# Shaping a nanobody against a DUF3124 protein

The target is a DUF3124 domain-containing protein from Desulfobulbaceae bacterium A2, and the sequence used may be just one domain of it.

Target sequence: MRSFASGLFTLLLIGGLFCQAAPAEETIPRWWQQTLLIPVYSDIYGGDRYRDKPILLTSTLVLRNCDPLHPISVDLVDYLDNGGKLIRQYLQQPQVLGPLASTHFIVRESDTAGGAGAKFIVRWHADKAVVEPIVESVMIGTIMQQGISFSSRGRILAGERPSTDQASSK

The site lies mostly on strands, with some adjoining loops. It mixes charged residues (D75, D78, R123), polar ones (Q33, T35, Q89) and hydrophobic ones (L76, P94, L157). The binder is a nanobody of 118 residues that meets this surface with its three CDR loops.

Starting nanobody: QVQLQESGGGLVQAGGSLRLSCAASGTTISIYGAGWYRQAPGKEREFVATINRYGSAKYADSVKGRFTISRDNAKNTVYLQMNSLKPEDTAVYYCAVSLGYSFKDAYWGQGTQVTVSS

This is the structural model for those sequences.
């Protein structure tokens, strides 16, 4: 006669949620438009040995369209002095930058009108949301036959992004 | 400190003309987009016109063909030429400037009253 072996598999249900959320995949922020300020230094002082004699610098503003698919329109590139007065308007009409294209603008070493608190104002837009462009300045000079160089990144003053109401892992 | 001062408002008969001016101080107006907005009593402020730095203008439908926005960067000034004025154009007119393309966070002038009598 058969013996009932009730081999009950006791499934241990681990009470409690596995609350280890997988890291949300971050989307790269996209923009339709920005206005940026980019610091520029037309001259600097190198120390007490040179207290009355500034080091003159060549400054290069570089704009990089970082979007691999979409162009941007660069609508304003203006150079302003310490006091915020317009020294030079570099664009006489909008300039299109194709996908991954770059452009640059130069403040010559001999141009001292800007001062150490000078800046570019840059305004751009796109018809599609794009990866944020890189806008930066590079300053180069020579002191005692040695090269010096440094860069500065733009700061966003105004801009517009796609609506945050879009369904994403937010 | 940025300041915008509107002028040129006043009382005018229907069919008349006025020219509004907006003088900027403490900044260079050519780095901004510029515009005019208006607000009648009991109404929300409404768009009238904008102009970009290259002189390209946009207008509200209610003013197209009658109003012309312009800018004189050398005088640091923006203008609104208003022709064929109607009683419904009666409002306080505000000059605005923006570093972006949107006027959501624009800097505003104090306003100038325009009154159009029938």
């Amino acid at each position: 006669m058969r013996s009932f072996a009730s081999g009950l598999f006791t499934l241990l249900l681990i009470g409690g949620l596995f609350c280890q959320a997988a890291p949300a995949e971050e989307t790269i922020p996209r923009w339709w438009q920005q206005t940026l300020l980019i610091p520029v230094y037309s001259d600097i002082y190198g120390g007490d040995r040179y207290r009355d004699k500034p080091i003159l610098l060549t400054s290069t503003l570089v704009l990089r369209n970082c979007d691999p698919l979409h162009p941007i329109s660069v609508d304003l590139v203006d150079y302003l002095d310490n006091g915020g007065k317009l020294i030079r308007q570099y664009l006489q009409q909008p300039q299109v930058l194709g996908p991954l294209a770059s452009t640059h603008f130069i403040v010559r070493e001999s141009d001292t009108a800007g001062g150490a608190g000078a800046k570019f104002i840059v305004r751009w837009h796109a018809d599609k949301a794009v990866v944020e462009p890189i806008v930066e300045s590079v300053m180069i000079g020579t002191i005692m036959q040695q090269g010096i160089s440094f860069s500065s990144r733009g700061r966003i003053l105004a801009g517009e992004r796609p609506s945050t109401d879009q369904a994403s892992s937010k | 400190q940025v300041q915008l001062q509107e002028s040129g408002g006043g009382l005018v008969q229907a069919g008349g003309s006025l020219r509004l001016s907006c003088a900027a101080s403490g900044t260079t107006i050519s780095i901004y987009g510029a515009g005019w907005y208006r607000q009648a009593p009991g109404k929300e402020r409404e768009f009238v016109a904008t102009i970009n730095r290259y002189g390209s203008a946009k207008y509200a439908d209610s003013v197209k063909g009658r109003f012309t926005i312009s800018r004189d960067n050398a005088k640091n000034t923006v203008y609104l030429q208003m022709n064929s004025l109607k009683p419904e154009d009666t409002a306080v007119y505000y000059c605005a400037v923006s570093l972006g393309y949107s006027f959501k966070d624009a800097y505003w002038g104090q306003g100038t009253q325009v009154t159009v009598s029938s």

Residues are numbered sequentially along each chain, not by an antibody scheme. Nothing here rests on measurement, since every structure and outcome is predicted. Each trial makes substitutions in the nanobody and is compared with the baseline, the best design up to that point.

## CDR3 and the neighboring loops

Trial 1. Nanobody S30 only grazes target L76, D78 and L86, while Y101 packs against target Q33, R123, W124 and H125 and hydrogen-bonds to D75. What does S30Y/Y101Q do?

Result: The variant ranks far lower, and no reliable pose emerges. Glutamine lacks the broad ring of Y101, which may matter, but the added bulk at position 30 could also contribute.

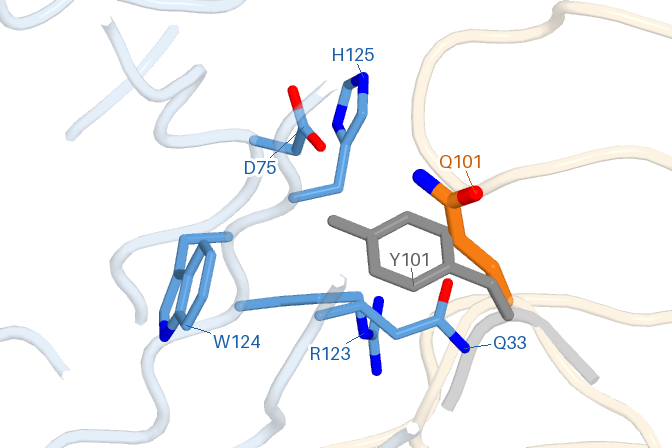
Y101Q is overlaid on the baseline pose near target Q33, D75, R123, W124 and H125, with the old side chain gray, the new one orange and target residues blue. The close-ups each come from a single predicted structure, whose polar contacts are dashed; the text follows the consensus of the predictions, so the two can differ.

Trial 2. Nanobody L99 rests on target L157, and its backbone hydrogen-bonds to T35 and R123. Y101 lies against target R123 and H125. How does L99R/Y101W fare?

Result: The calculation strongly disfavors it and cannot place the binder with confidence. Arginine brings a positive charge near target R123, and tryptophan is larger than tyrosine and lacks its hydroxyl. Either could be responsible.

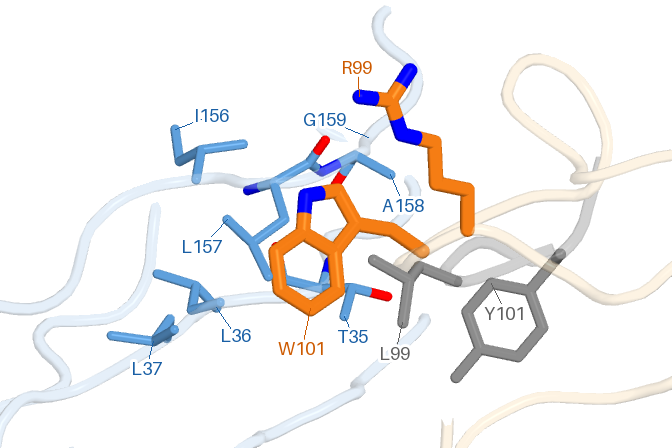
L99R/Y101W is overlaid on the baseline pose, with target T35, L157, A158 and G159 among the residues drawn.

Trial 3. Nanobody S98 makes only slight contact with target R123. What comes of S98F?

Result: It is far inferior by the score, with no dependable pose. So small a contact does not explain the loss. Perhaps the bulky ring disturbs the shape of CDR3.

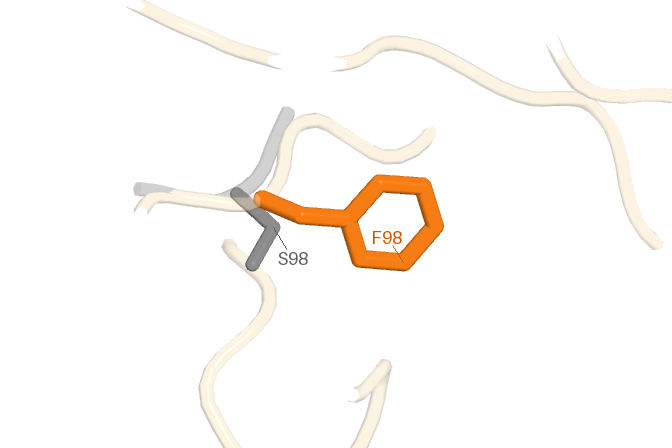
S98F is shown with no target residue near enough to draw.

## CDR2

Trial 4. Nanobody R53 forms a salt bridge with target D78, hydrogen-bonds to Q89 and packs on L76 and Q89. Y54 lies against target D75, Q92, Q93 and P94 and hydrogen-bonds to the D75 backbone. What follows from R53M/Y54H?

Result: The pair ranks much worse, and its placement is uncertain. Methionine cannot form the salt bridge and histidine has a shorter reach than tyrosine, though their effects cannot be separated here.

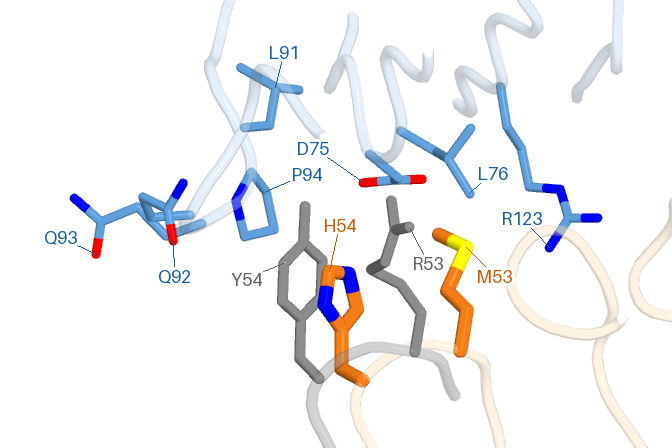
R53M/Y54H is shown with target D75, L76, Q92, Q93 and P94 among the surrounding residues.

## CDR3 and CDR1 around target R123

Trial 5. Nanobody G100 just brushes target T35, R123 and A158. How does G100T compare?

Result: It ranks higher and becomes the baseline. T100 packs against target A158, G159 and E160. Nanobody L99 gains packing on T35 and A158, and I31 on I121, while T28 leaves target L86 and Y101 leaves W124. Threonine probably covers surface that glycine left bare, and may also stiffen the loop.

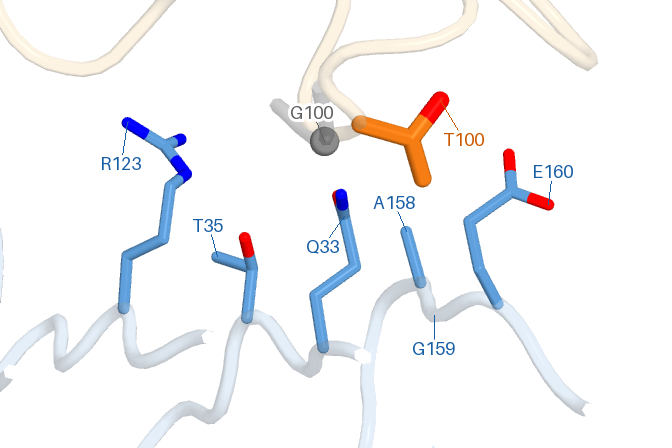
G100T is shown with target Q33, T35, R123, A158, G159 and E160.

Trial 6. Neither G33 nor A34 of the nanobody has a lasting contact with the target. What is the effect of G33I/A34P?

Result: The calculation favors the pair, which is carried forward alongside G100T. I33 packs on target R123, while P34 stays out of steady contact. Nanobody T100 gains packing on target Q33, and T28 loses a hydrogen bond to the target G84 backbone. Isoleucine may suit the arginine's hydrocarbon stem and proline may restrain the backbone, but neither is tested alone.

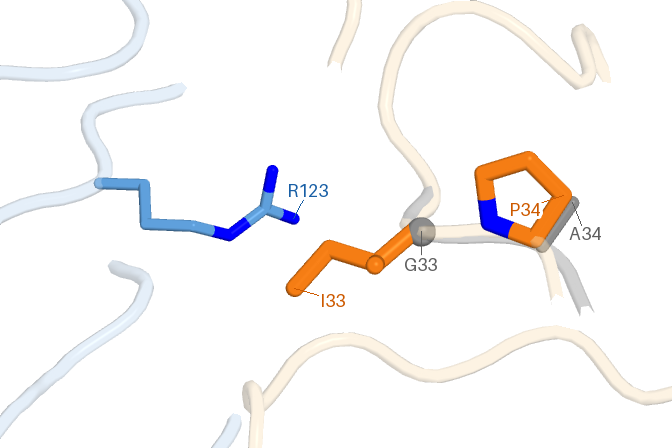
G33I/A34P is shown with target R123.

Trial 7. Nanobody L99 now packs on target T35, L157 and A158, with backbone hydrogen bonds to T35 and R123. What happens with L99S?

Result: The design ranks far worse and the pose shifts. S99 holds no steady contact, and nanobody I31 and I33 lose their contacts with target R123. I31 moves from target I121 to L86, and Y101 reaches L76 and D78. Serine has the same backbone groups as leucine, so the hydrophobic side chain probably holds them in place.

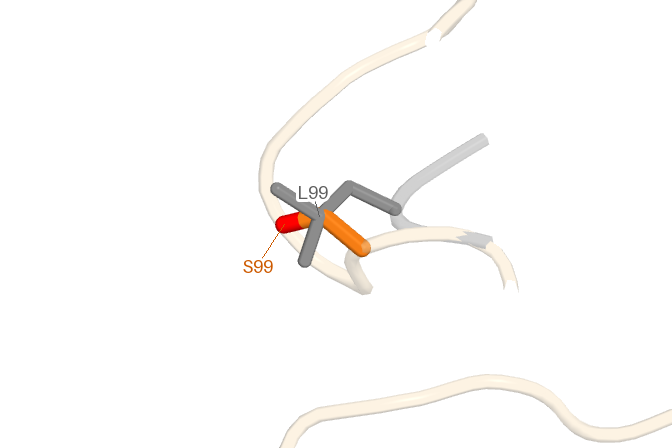
L99S is shown with the old binder overlaid on the new pose and no target residue near enough to draw.

## CDR2 and target D75 to P94

Trial 8. Nanobody R53 pairs with target D78, hydrogen-bonds to Q89 and leans on L76. Where does R53T rank?

Result: Lower than the baseline. T53 keeps only the packing on L76, and nanobody L99 loses target L157, although T28 regains its bond to G84. Threonine is short and neutral, so the missing polar links are the likely cost.

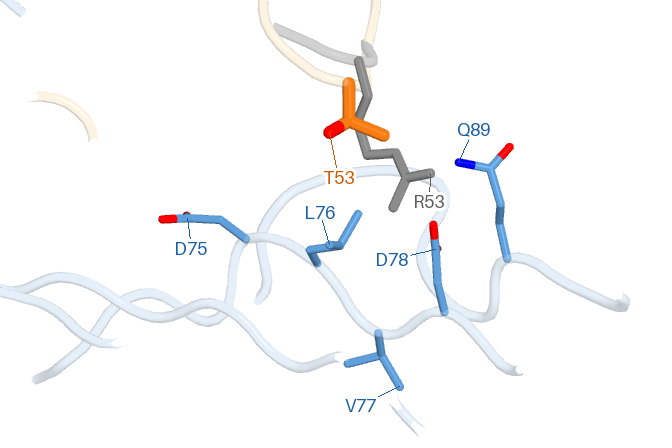
R53T is shown with target D75, L76, V77, D78 and Q89.

Trial 9. Starting again from R53 and its contacts with target L76, D78 and Q89, what does R53Y do?

Result: It is inferior by the score. Y53 packs on all three residues and hydrogen-bonds to both D78 and Q89, while nanobody Y54 adds packing on D75. Like threonine and methionine, however, tyrosine is uncharged. This suggests that the salt bridge matters more than reach alone.

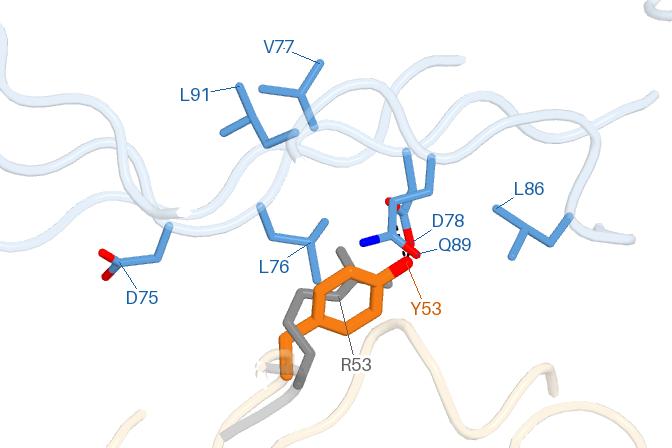
R53Y is shown with nearby target residues including L76, D78 and Q89.

Trial 10. In this baseline, nanobody Y54 covers target L91, Q92, Q93 and P94 and hydrogen-bonds to the D75 backbone. How does Y54R perform?

Result: The calculation disfavors it. R54 packs only on Q93, and the hydrogen bond to D75 is gone. A flat tyrosine ring seems to fit this loop better than a flexible charged chain, even with an aspartate nearby.

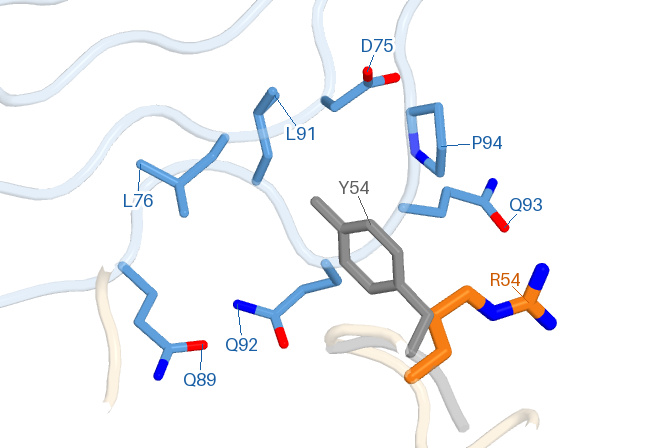
Y54R is shown with target residues including D75, L91, Q92, Q93 and P94.

## Across the three loops

Trial 11. Nanobody S30 sits at the fringe of target L76, D78 and L86. What does S30G change?

Result: The ranking is about level, so the baseline stays. G30 still grazes L76 and D78, and the serine hydroxyl appears to contribute little.

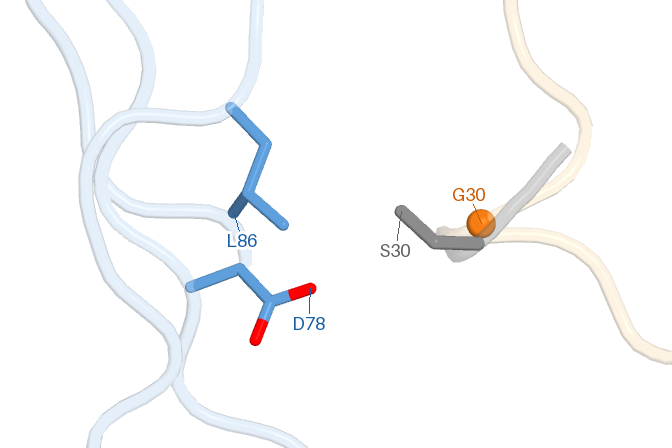
S30G is shown with target D78 and L86.

Trial 12. Nanobody T100 packs on target Q33, A158 and G159, and S102 hydrogen-bonds to E160. What comes of T100L/S102T?

Result: The variant ranks far lower and adopts a different pose. L100 lands on target L76 with a backbone hydrogen bond to R123, which T102 only skims. The original contacts may depend on compact side chains, but it is unclear which substitution displaces the binder.

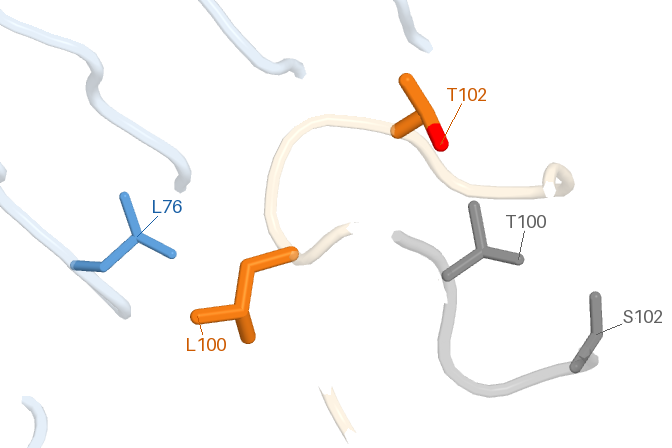
T100L/S102T is shown near target L76, with the old binder overlaid on the new pose.

Trial 13. Nanobody S30 has only marginal contacts, and N52 has no steady one. How does S30G/N52D compare?

Result: It roughly ties with the baseline and is not kept. G30 grazes target L76, and D52 makes no lasting contact. Since S30G alone is neutral, the added charge seems to matter little.

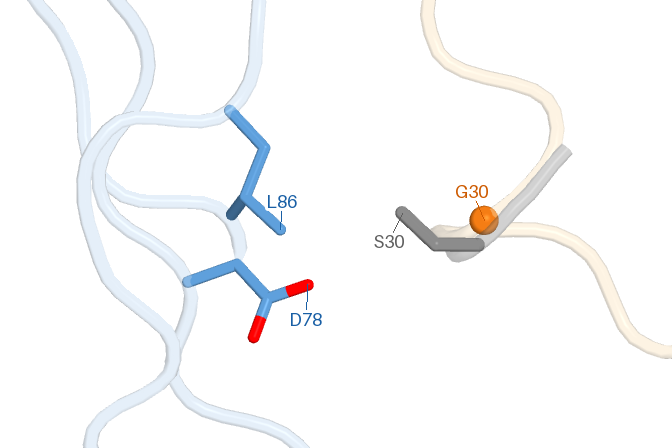
The S30G substitution of this pair is shown with target D78 and L86.

Trial 14. Nanobody I31 packs on target I121, and its backbone hydrogen-bonds to R123. What is the effect of I31F?

Result: The two designs are about equal by the score, and I31 stays. F31 keeps both interactions and adds packing on target L76 and L80. This hydrophobic patch apparently has room for a ring, but the extra contact brings no clear gain.

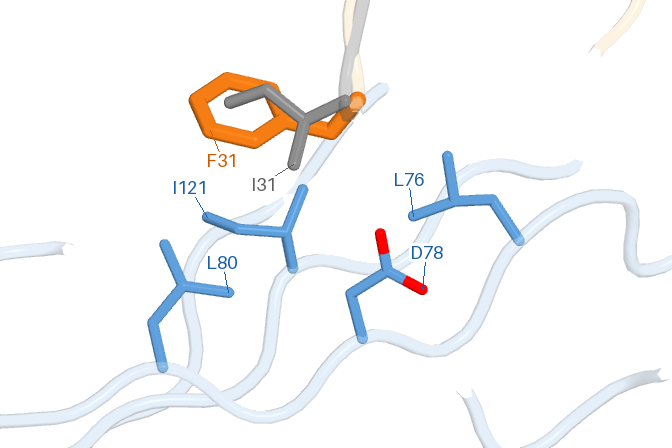
I31F is shown with target L76, D78, L80 and I121.

Trial 15. Nanobody S30 lies lightly against target L76, D78 and L86. How does S30D fare?

Result: The calculation shows no clear preference, and the baseline is retained. D30 packs on L86. A negative charge near target D78 might be expected to hurt, but this edge position may be exposed enough to tolerate it.

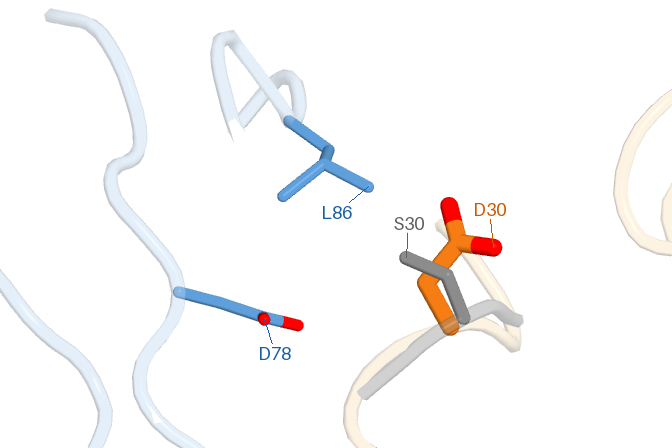
S30D is shown with target D78 and L86.

Trial 16. Nanobody S98 grazes target R123. Y101 packs on target Q33, R123 and H125, hydrogen-bonding to D75 through its side chain and to Q33 through its backbone. What does S98Q/Y101P do?

Result: It ranks much worse. Q98 still only grazes R123, P101 retains just the packing on Q33, and nanobody S102 loses its bond to target E160. Proline has no aromatic ring, hydroxyl or backbone NH, which plausibly explains the lost contacts, though S98Q may share in the decline.

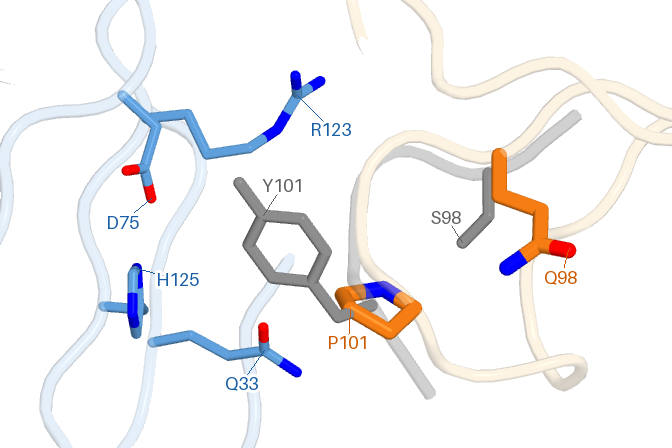
S98Q/Y101P is shown with target Q33, D75, R123 and H125.

## The whole interface

The best design carries G33I/A34P/G100T. It ranks far higher than the starting nanobody, and its interface is predicted with confidence.

Final nanobody: QVQLQESGGGLVQAGGSLRLSCAASGTTISIYIPGWYRQAPGKEREFVATINRYGSAKYADSVKGRFTISRDNAKNTVYLQMNSLKPEDTAVYYCAVSLTYSFKDAYWGQGTQVTVSS

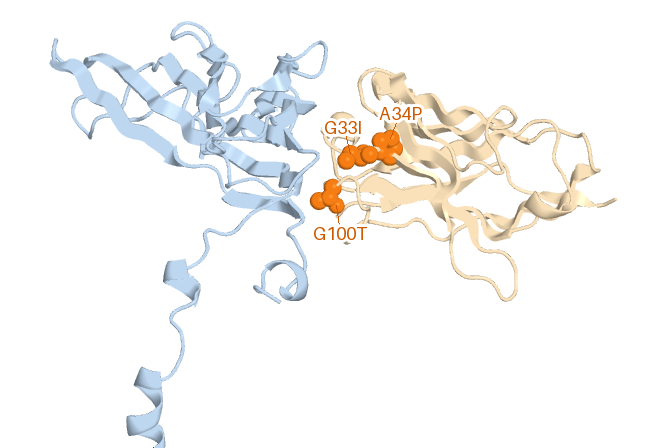
The final complex has the target in pale blue and the nanobody in pale orange, with side chains that differ from the start as orange spheres.

In CDR3, the predictions favor leucine at nanobody position 99, against target T35, L157 and A158, and threonine over glycine at 100, against A158 and G159. Y101 spans target Q33, R123 and H125 and bonds to D75, while S102 bonds to E160. Every variant replacing Y101 ranks far lower, although each also carries a second substitution.

In CDR2, they favor a positively charged arginine at 53 for target D78 and Q89, and tyrosine at 54 for the L91 to P94 loop. In CDR1, either isoleucine or phenylalanine at 31 suits target I121, and I33, introduced together with P34, packs on R123. Position 30 tolerates serine, glycine or aspartate, and 52 appears to accept aspartate.

The predictions argue against a bulky ring at 98, a small polar residue at 99, removing the charge at 53, arginine at 54, and enlarging 100 and 102 together.